Client: My target is a DUF7718 domain-containing protein from unclassified Spirochaetota, possibly just one domain of it: MSKRKGLIVPERDFIIFINEMTRLFVYFNYNKTELLNFVVKLEIYFMNKWTEIERYDCYHSVVHKDILNKKGEKIRTVSYPLVDQKSGVNFAINDFRENHEIYIWRFLNEKQ

My starting design is a 70-residue minibinder: MDELERLIEEAFEKPPGSSEEFIDNAVEILKDFGFDPERAREALEEAKEYTPDGKINEEVFFLVLILISN

In silico complex, binder last:
């Protein structure tokens, strides 16, 4: 749904459940048909709340993935300079769909 | 007027009997709006794969519209 304020770019988000304890949160904003920014988060249900463990975004004009610890702190960033912004949304979704078990294991075994 | 919002309203006006019926109808609507039907179908089939029940909702459909736009 578009925003009425006119100066704020429209945005949308949705959830993709991989299983009962694992989901993707997808956010994007746009101007007309141009994608401006996106965020794709891998979340797990951990300690009674949905917890972000890794996220993709395209801030600073480069698609990159942040890897988080149990305190929600960024411990590593991986950059994907060859992935263009439009391709980056699907790239991120597919990475998390294919590799979530590896990323979850890493998160749970990280020291903090 | 927001043409993308009107596309969503038209594509979701009636519930489809299956995801294949939804994609067939959506491709026809997108074609009438000037999108390349082959590109539209390819993008919708990809989006179907990452939906848990294979049923594309409005938010996923809107992302597809953005991605296939020039």
């Amino acid at each position: 749904m578009s925003k009425r304020k006119g100066l704020i770019v429209p945005e949308r988000d949705f959830i993709i459940f991989i299983n009962e304890m694992t989901r993707l949160f997808v956010y994007f904003n746009y101007n007309k048909t141009e994608l401006l920014n996106f965020v794709v988060k891998l979340e797990i249900y951990f300690m009674n709340k949905w917890t972000e463990i890794e996220r993709y975004d395209c801030y600073h004009s480069v698609v990159h993935k942040d890897i988080l610890n149990k305190k929600g702190e960024k411990i590593r960033t991986v950059s994907y300079p060859l992935v263009d912004q439009k391709s980056g949304v699907n790239f991120a979704i597919n990475d998390f769909r294919e590799n979530h078990e590896i990323y979850i294991w890493r998160f749970l075994n990280e020291k903090q | 007027m927001d043409e993308l919002e009107r596309l969503i309203e038209e594509a979701f006006e009636k519930p489809p009997g299956s995801s294949e019926e939804f994609i067939d109808n959506a491709v026809e609507i997108l074609k009438d709006f000037g999108f390349d039907p082959e590109r539209a179908r390819e993008a919708l089939e990809e989006a179907k794969e990452y939906t848990p029940d294979g049923k594309i909702n409005e938010e996923v459909f809107f992302l597809v519209l953005i991605l296939i736009s020039n």

How does it sit?

Consultant: Every structure and every gain, loss or tie here is a computational estimate, not a measurement. The binder's fourth helix lies across the target's strands, with Phe62, Leu63 and Ile66 against a patch formed by target Phe14, Phe28, Tyr30 and Leu35. Binder Glu59 pairs with target Arg12, while Tyr50, on the third helix, rests on target Ile16, Ile93 and Arg97.

Client: Binder Ile8, in the first helix, grazes target Arg12. Does I8E improve recognition?

Consultant: No, predicted recognition is far worse, with no reliable pose. An acid near arginine looks reasonable, so the contacts don't explain this.

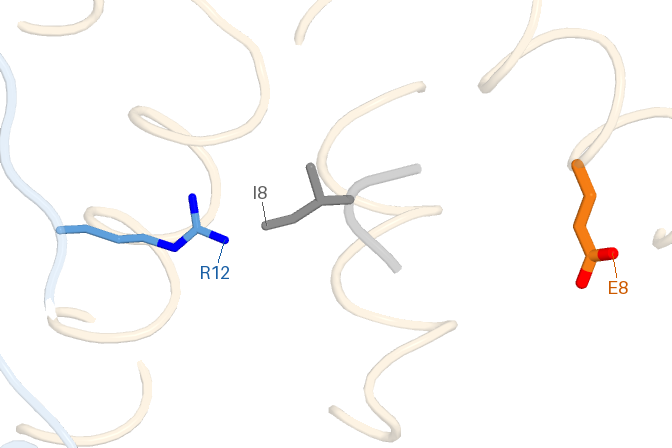
I8E overlaid on the starting pose near Arg12, with the old side chain gray, the new one orange and target residues blue. Each close-up shows one of several predicted models, with close polar atoms joined by dashes; some don't hold up in repeat predictions, and the text doesn't count them.

Client: Ile66 sits against target Tyr30, Thr33 and Leu35. Is complex formation favoured by I66M?

Consultant: It is strongly disfavoured in the predictions, which find no convincing placement. Long, flexible methionine may fit this site less snugly than branched isoleucine.

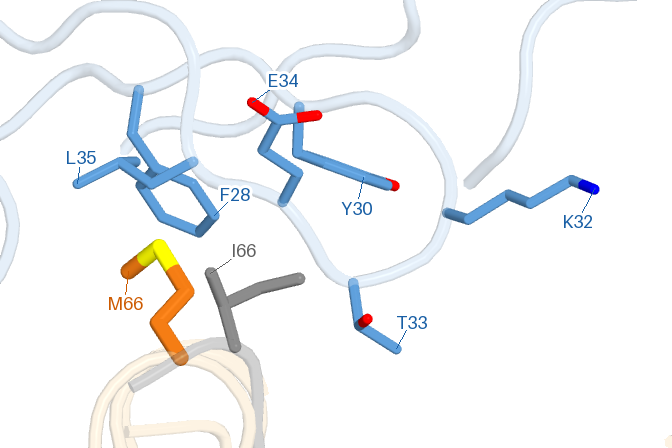
I66M overlaid on the starting pose, near target Phe28, Tyr30, Thr33 and Leu35.

Client: Glu59 touches target Phe14 besides pairing with Arg12, and Leu67 leans on target Lys86. What does E59D/L67R do to the strength of the complex?

Consultant: Nothing notable is predicted, so the starting design remains the incumbent, our best so far. Asp59 keeps both partners, Arg67 only brushes target Asn90, and the pose shifts. Binder Glu49 gains a salt bridge to target Arg97, but Val60 leaves target Phe14, so gains and losses may cancel.

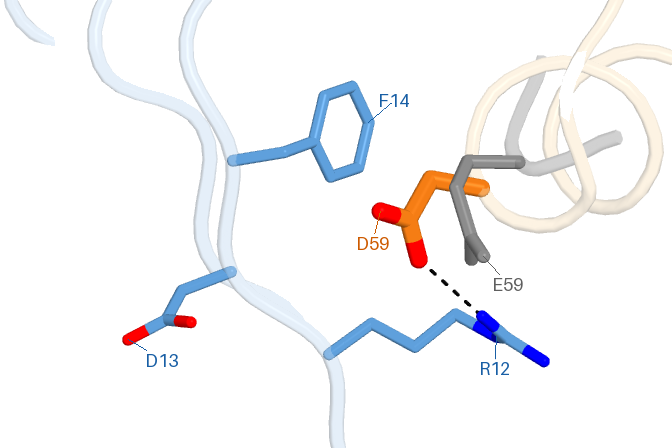
E59D in the double mutant, beside target Arg12, Asp13 and Phe14.

Client: Does E59D alone, at that same Arg12 and Phe14 site, hold the target more firmly?

Consultant: Yes, more firmly by prediction, and it becomes the incumbent. Asp59 keeps the salt bridge and Phe14 contact, and also packs against Arg12. The shorter acid probably makes a tidier fit. This suggests L67R offsets the benefit, perhaps by putting positive charge near target Lys86.

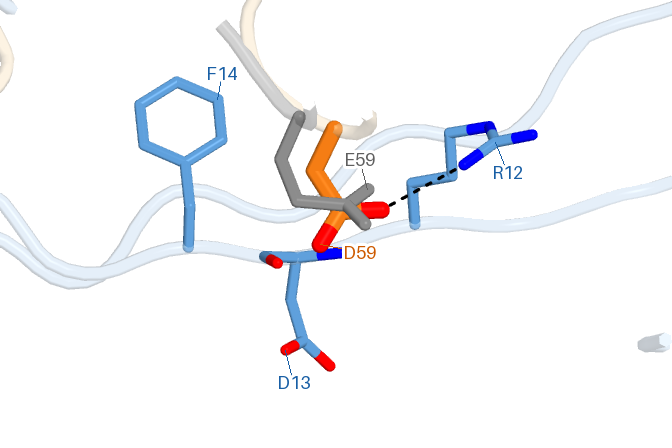
E59D alone, beside target Arg12, Asp13 and Phe14.

Client: Ile66 now contacts target Phe28, Tyr30, Thr33 and Leu35. Tell me what I66A does to affinity.

Consultant: It lowers predicted affinity. Alanine scarcely reaches Thr33 and Leu35, and binder Leu67 loses target Lys86. Taken with methionine, this suggests the site needs both bulk and the proper shape.

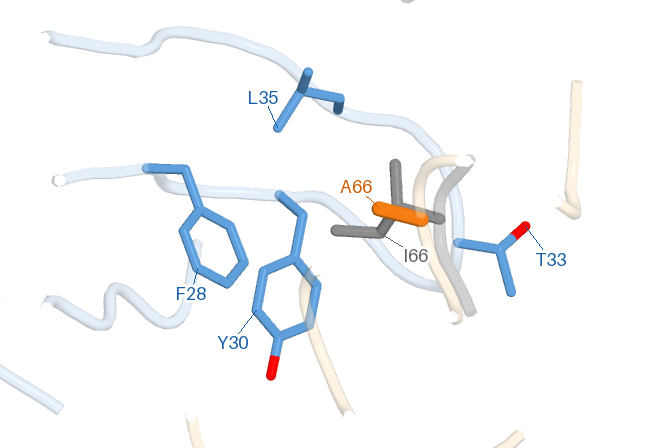
I66A among target Phe28, Tyr30, Thr33 and Leu35.

Client: Glu49 forms a salt bridge with target Arg97, and Val60 touches target Phe14. Does E49R/V60P improve recognition?

Consultant: No, modelled recognition drops sharply, and no dependable pose emerges. Arginine could repel Arg97 and proline could distort the fourth helix, but their effects can't be separated.

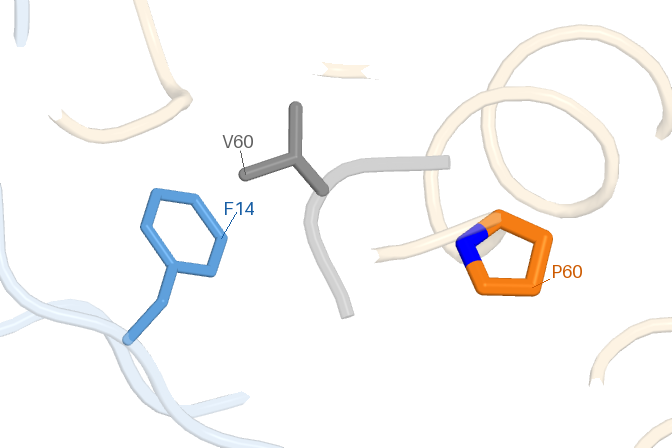
V60P overlaid on the incumbent's pose, beside target Phe14.

Client: At that same salt bridge, is complex formation favoured or disfavoured by E49D?

Consultant: Neither, as computed, so Glu49 stays. Aspartate hardly reaches target Arg97, which suggests this bridge contributes little.

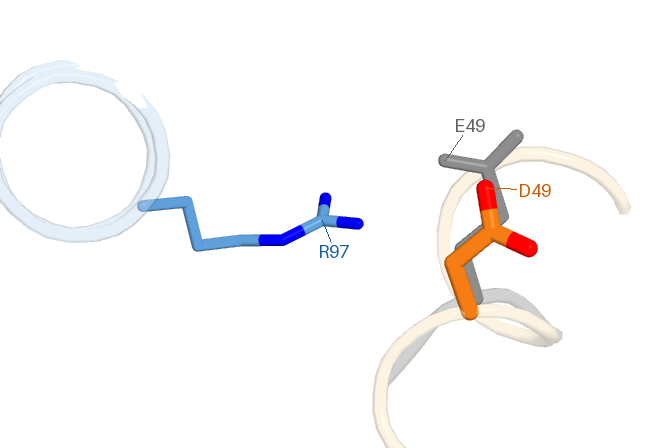
E49D beside target Arg97.

Client: Glu9, in the first helix, has no lasting target contact, while Leu67 rests on target Lys86. What does E9V/L67V do to the complex?

Consultant: It is predicted to weaken it. Val9 stays clear of the target, and Val67 only skims Lys86. Lost reach may matter, as may valine's poor helix propensity at either position.

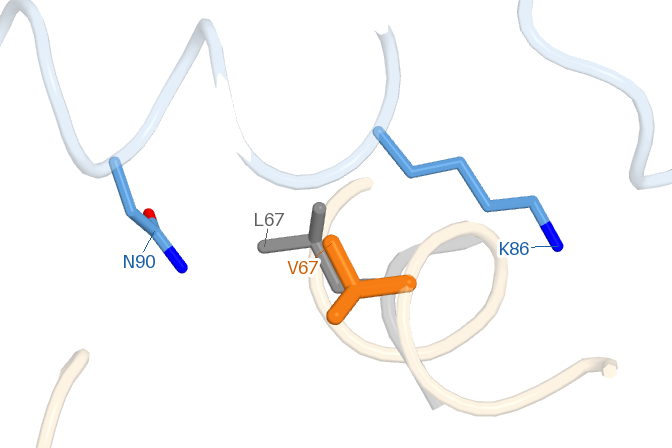
L67V near target Lys86 and Asn90.

Client: Tyr50 lies against target Ile16 and Ile93. Does Y50Q leave the target bound more firmly?

Consultant: No, far less firmly in the model. Glutamine makes only glancing contact with those two and Arg97. A slim polar side chain probably can't cover the isoleucines as an aromatic ring does.

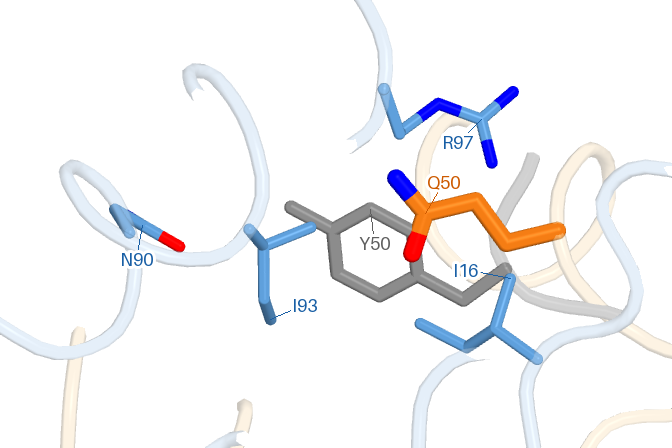
Y50Q among target Ile16, Asn90, Ile93 and Arg97.

Client: Asp59 engages target Arg12 and Phe14, and Phe62 meets target Arg12, Phe28 and Tyr30. Tell me what D59W/F62M does to affinity.

Consultant: Expected affinity falls steeply, with no trustworthy pose. Tryptophan replaces the salt-bridging acid with bulk, and methionine swaps a rigid ring for a flexible chain. Either could be responsible.

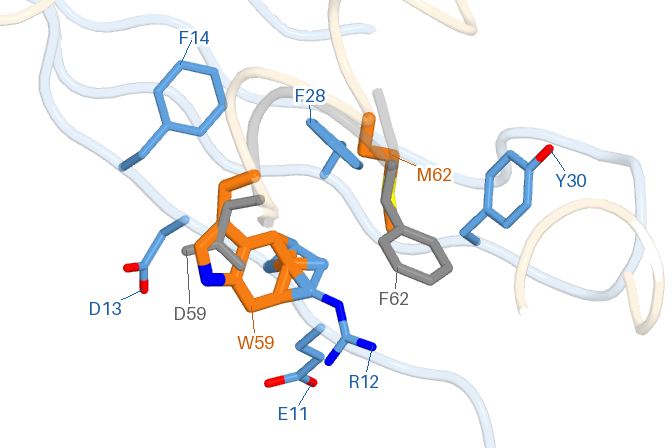
D59W/F62M near target Arg12, Phe14, Phe28 and Tyr30.

Client: Lys48, in the third helix, makes no sustained target contact. Does K48A improve recognition?

Consultant: Yes, predicted recognition improves, and this mutant becomes the incumbent. Ala48 has no steady contact either, so the interface doesn't explain it. Alanine may stabilise the helix.

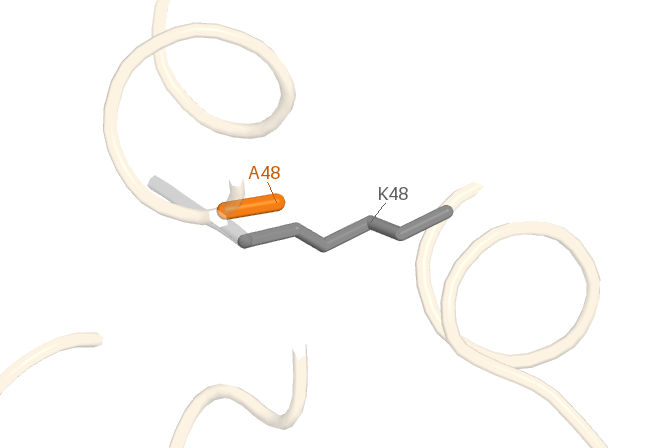
K48A, with no target residue near enough to be drawn.

Client: Leu63 nestles among target Phe14, Phe28 and Val89. Is complex formation favoured by L63N?

Consultant: It is heavily disfavoured, and the predictions settle on no pose. Burying a polar amide among those nonpolar groups would probably leave its hydrogen bonds unsatisfied.

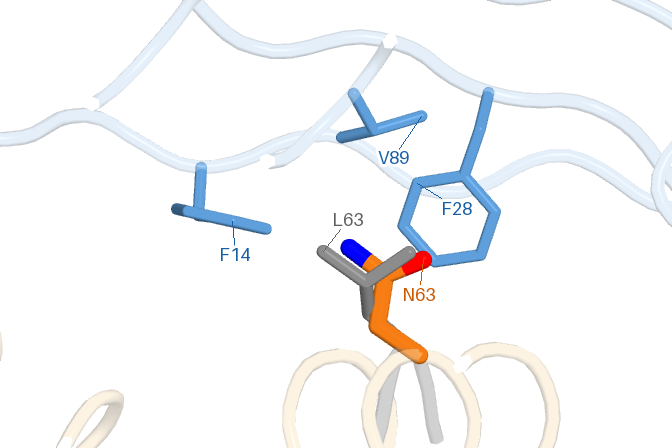
L63N overlaid on the incumbent's pose, among target Phe14, Phe28 and Val89.

Client: In that same pocket, what does L63F do to the strength of the complex?

Consultant: It strengthens the modelled complex and is carried forward. Phe63 keeps leucine's partners and reaches target Ile93, probably filling the pocket better. Binder Tyr50 gives up target Ile93 and Arg97 but gains a backbone hydrogen bond with Phe17, which binder Pro52 now touches too. Binder Glu46 trades a hydrogen bond to target Asn94 for a salt bridge with Arg97.

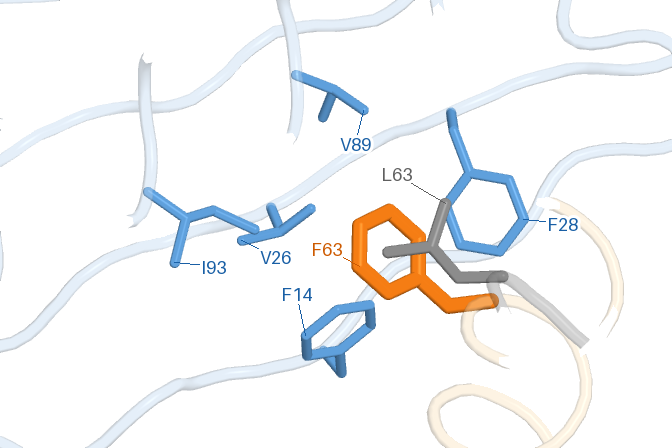
L63F among target Phe14, Val26, Phe28, Val89 and Ile93.

Client: Phe62 now contacts target Arg12 and Tyr30. Ser69, in the closing loop, touches target Thr33 and hydrogen-bonds through the backbone to Lys86. Does F62Y/S69L give a firmer hold?

Consultant: No, the predicted hold is much looser. Tyr62 keeps its partners and adds target Phe28, but Leu69 loses steady contact. Binder Leu67 gains nonpolar contacts, while the links to target Phe17 and Glu49's salt bridge disappear. Losing the serine's anchorage is a plausible cause, though neither edit is isolated.

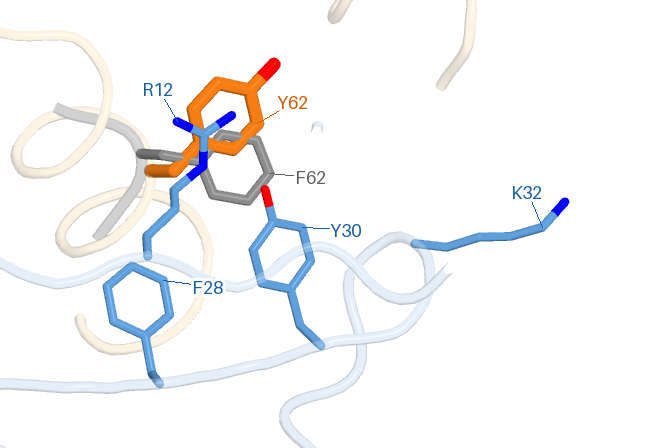
F62Y beside target Arg12, Phe28, Tyr30 and Lys32.

Client: Glu5, in the first helix, has no regular target partner, and Leu67 now just brushes target Lys86 and Val89. Tell me what E5A/L67P does to affinity.

Consultant: It greatly lowers computed affinity, leaving no credible pose. Proline disrupting the fourth helix is the likelier cause, but E5A can't be excluded.

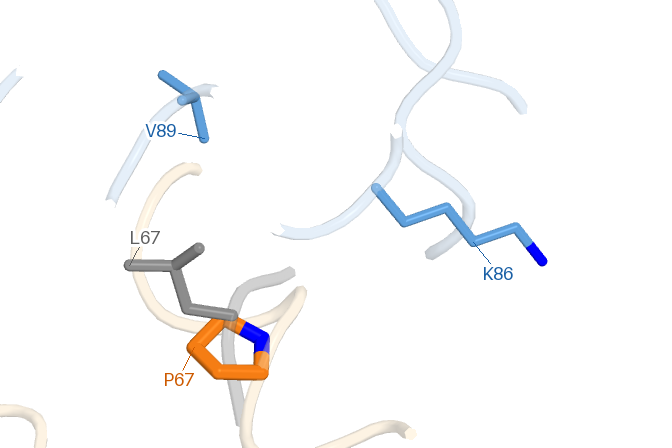
L67P overlaid on the incumbent's pose, near target Lys86 and Val89.

Client: Ile8 still grazes target Arg12, and Phe62 rests on Arg12 and Tyr30. Does I8E/F62I improve recognition?

Consultant: Yes, predicted recognition improves, giving a new incumbent. Glu8 forms a salt bridge with Arg12, and Ile62 contacts Arg12, Phe28 and Tyr30. Binder Leu4 gains target Tyr30, and Leu67 settles back on target Lys86. I8E alone fares badly in the starting design, so context seems to matter. The smaller Ile62 may make room for the pairing, but the earlier edits could also contribute.

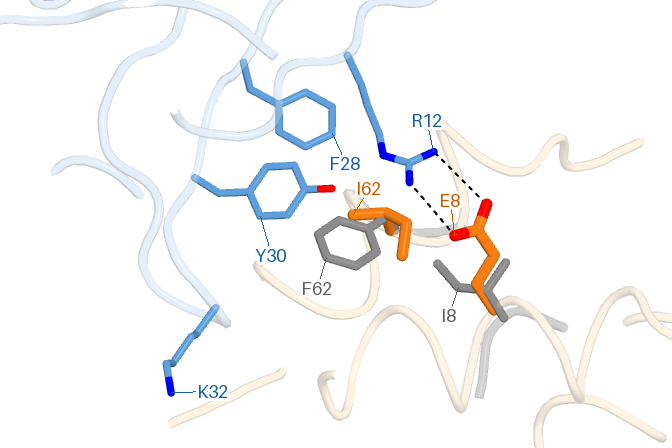
I8E/F62I beside target Arg12, Phe28, Tyr30 and Lys32.

Client: Which design is best overall?

Consultant: That mutant, carrying I8E/K48A/E59D/F62I/L63F. It is predicted to bind far better than the start, with a confidently modelled interface. Its sequence is: MDELERLEEEAFEKPPGSSEEFIDNAVEILKDFGFDPERAREALEEAAEYTPDGKINEDVFIFVLILISN

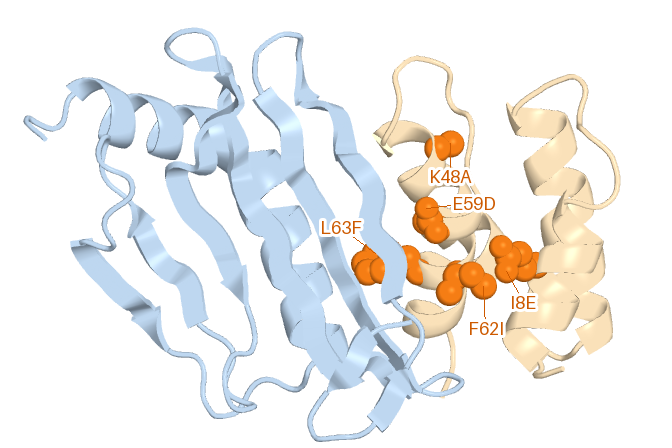
The final complex, with the target pale blue, the binder pale orange and side chains that differ from the start as orange spheres.

Client: So what does this target want from a binder?

Consultant: The predictions favour a well-fitted nonpolar face on the fourth helix: phenylalanine at 63 against target Phe14, Phe28, Val89 and Ile93, and isoleucine at 66 against Phe28, Tyr30, Thr33 and Leu35. Tyr50 covers target Ile16 and Phe14. Around target Arg12 they favour a short acid at 59, plus Glu8 together with Ile62. Alanine suits 48, and Leu67 and Ser69 are worth keeping near target Lys86, though the evidence for those two comes from paired edits.

They disfavour a polar amide at 50 or 63, and alanine or methionine at 66. Double mutants also caution against proline in the fourth helix and a bulky replacement for the acid at 59.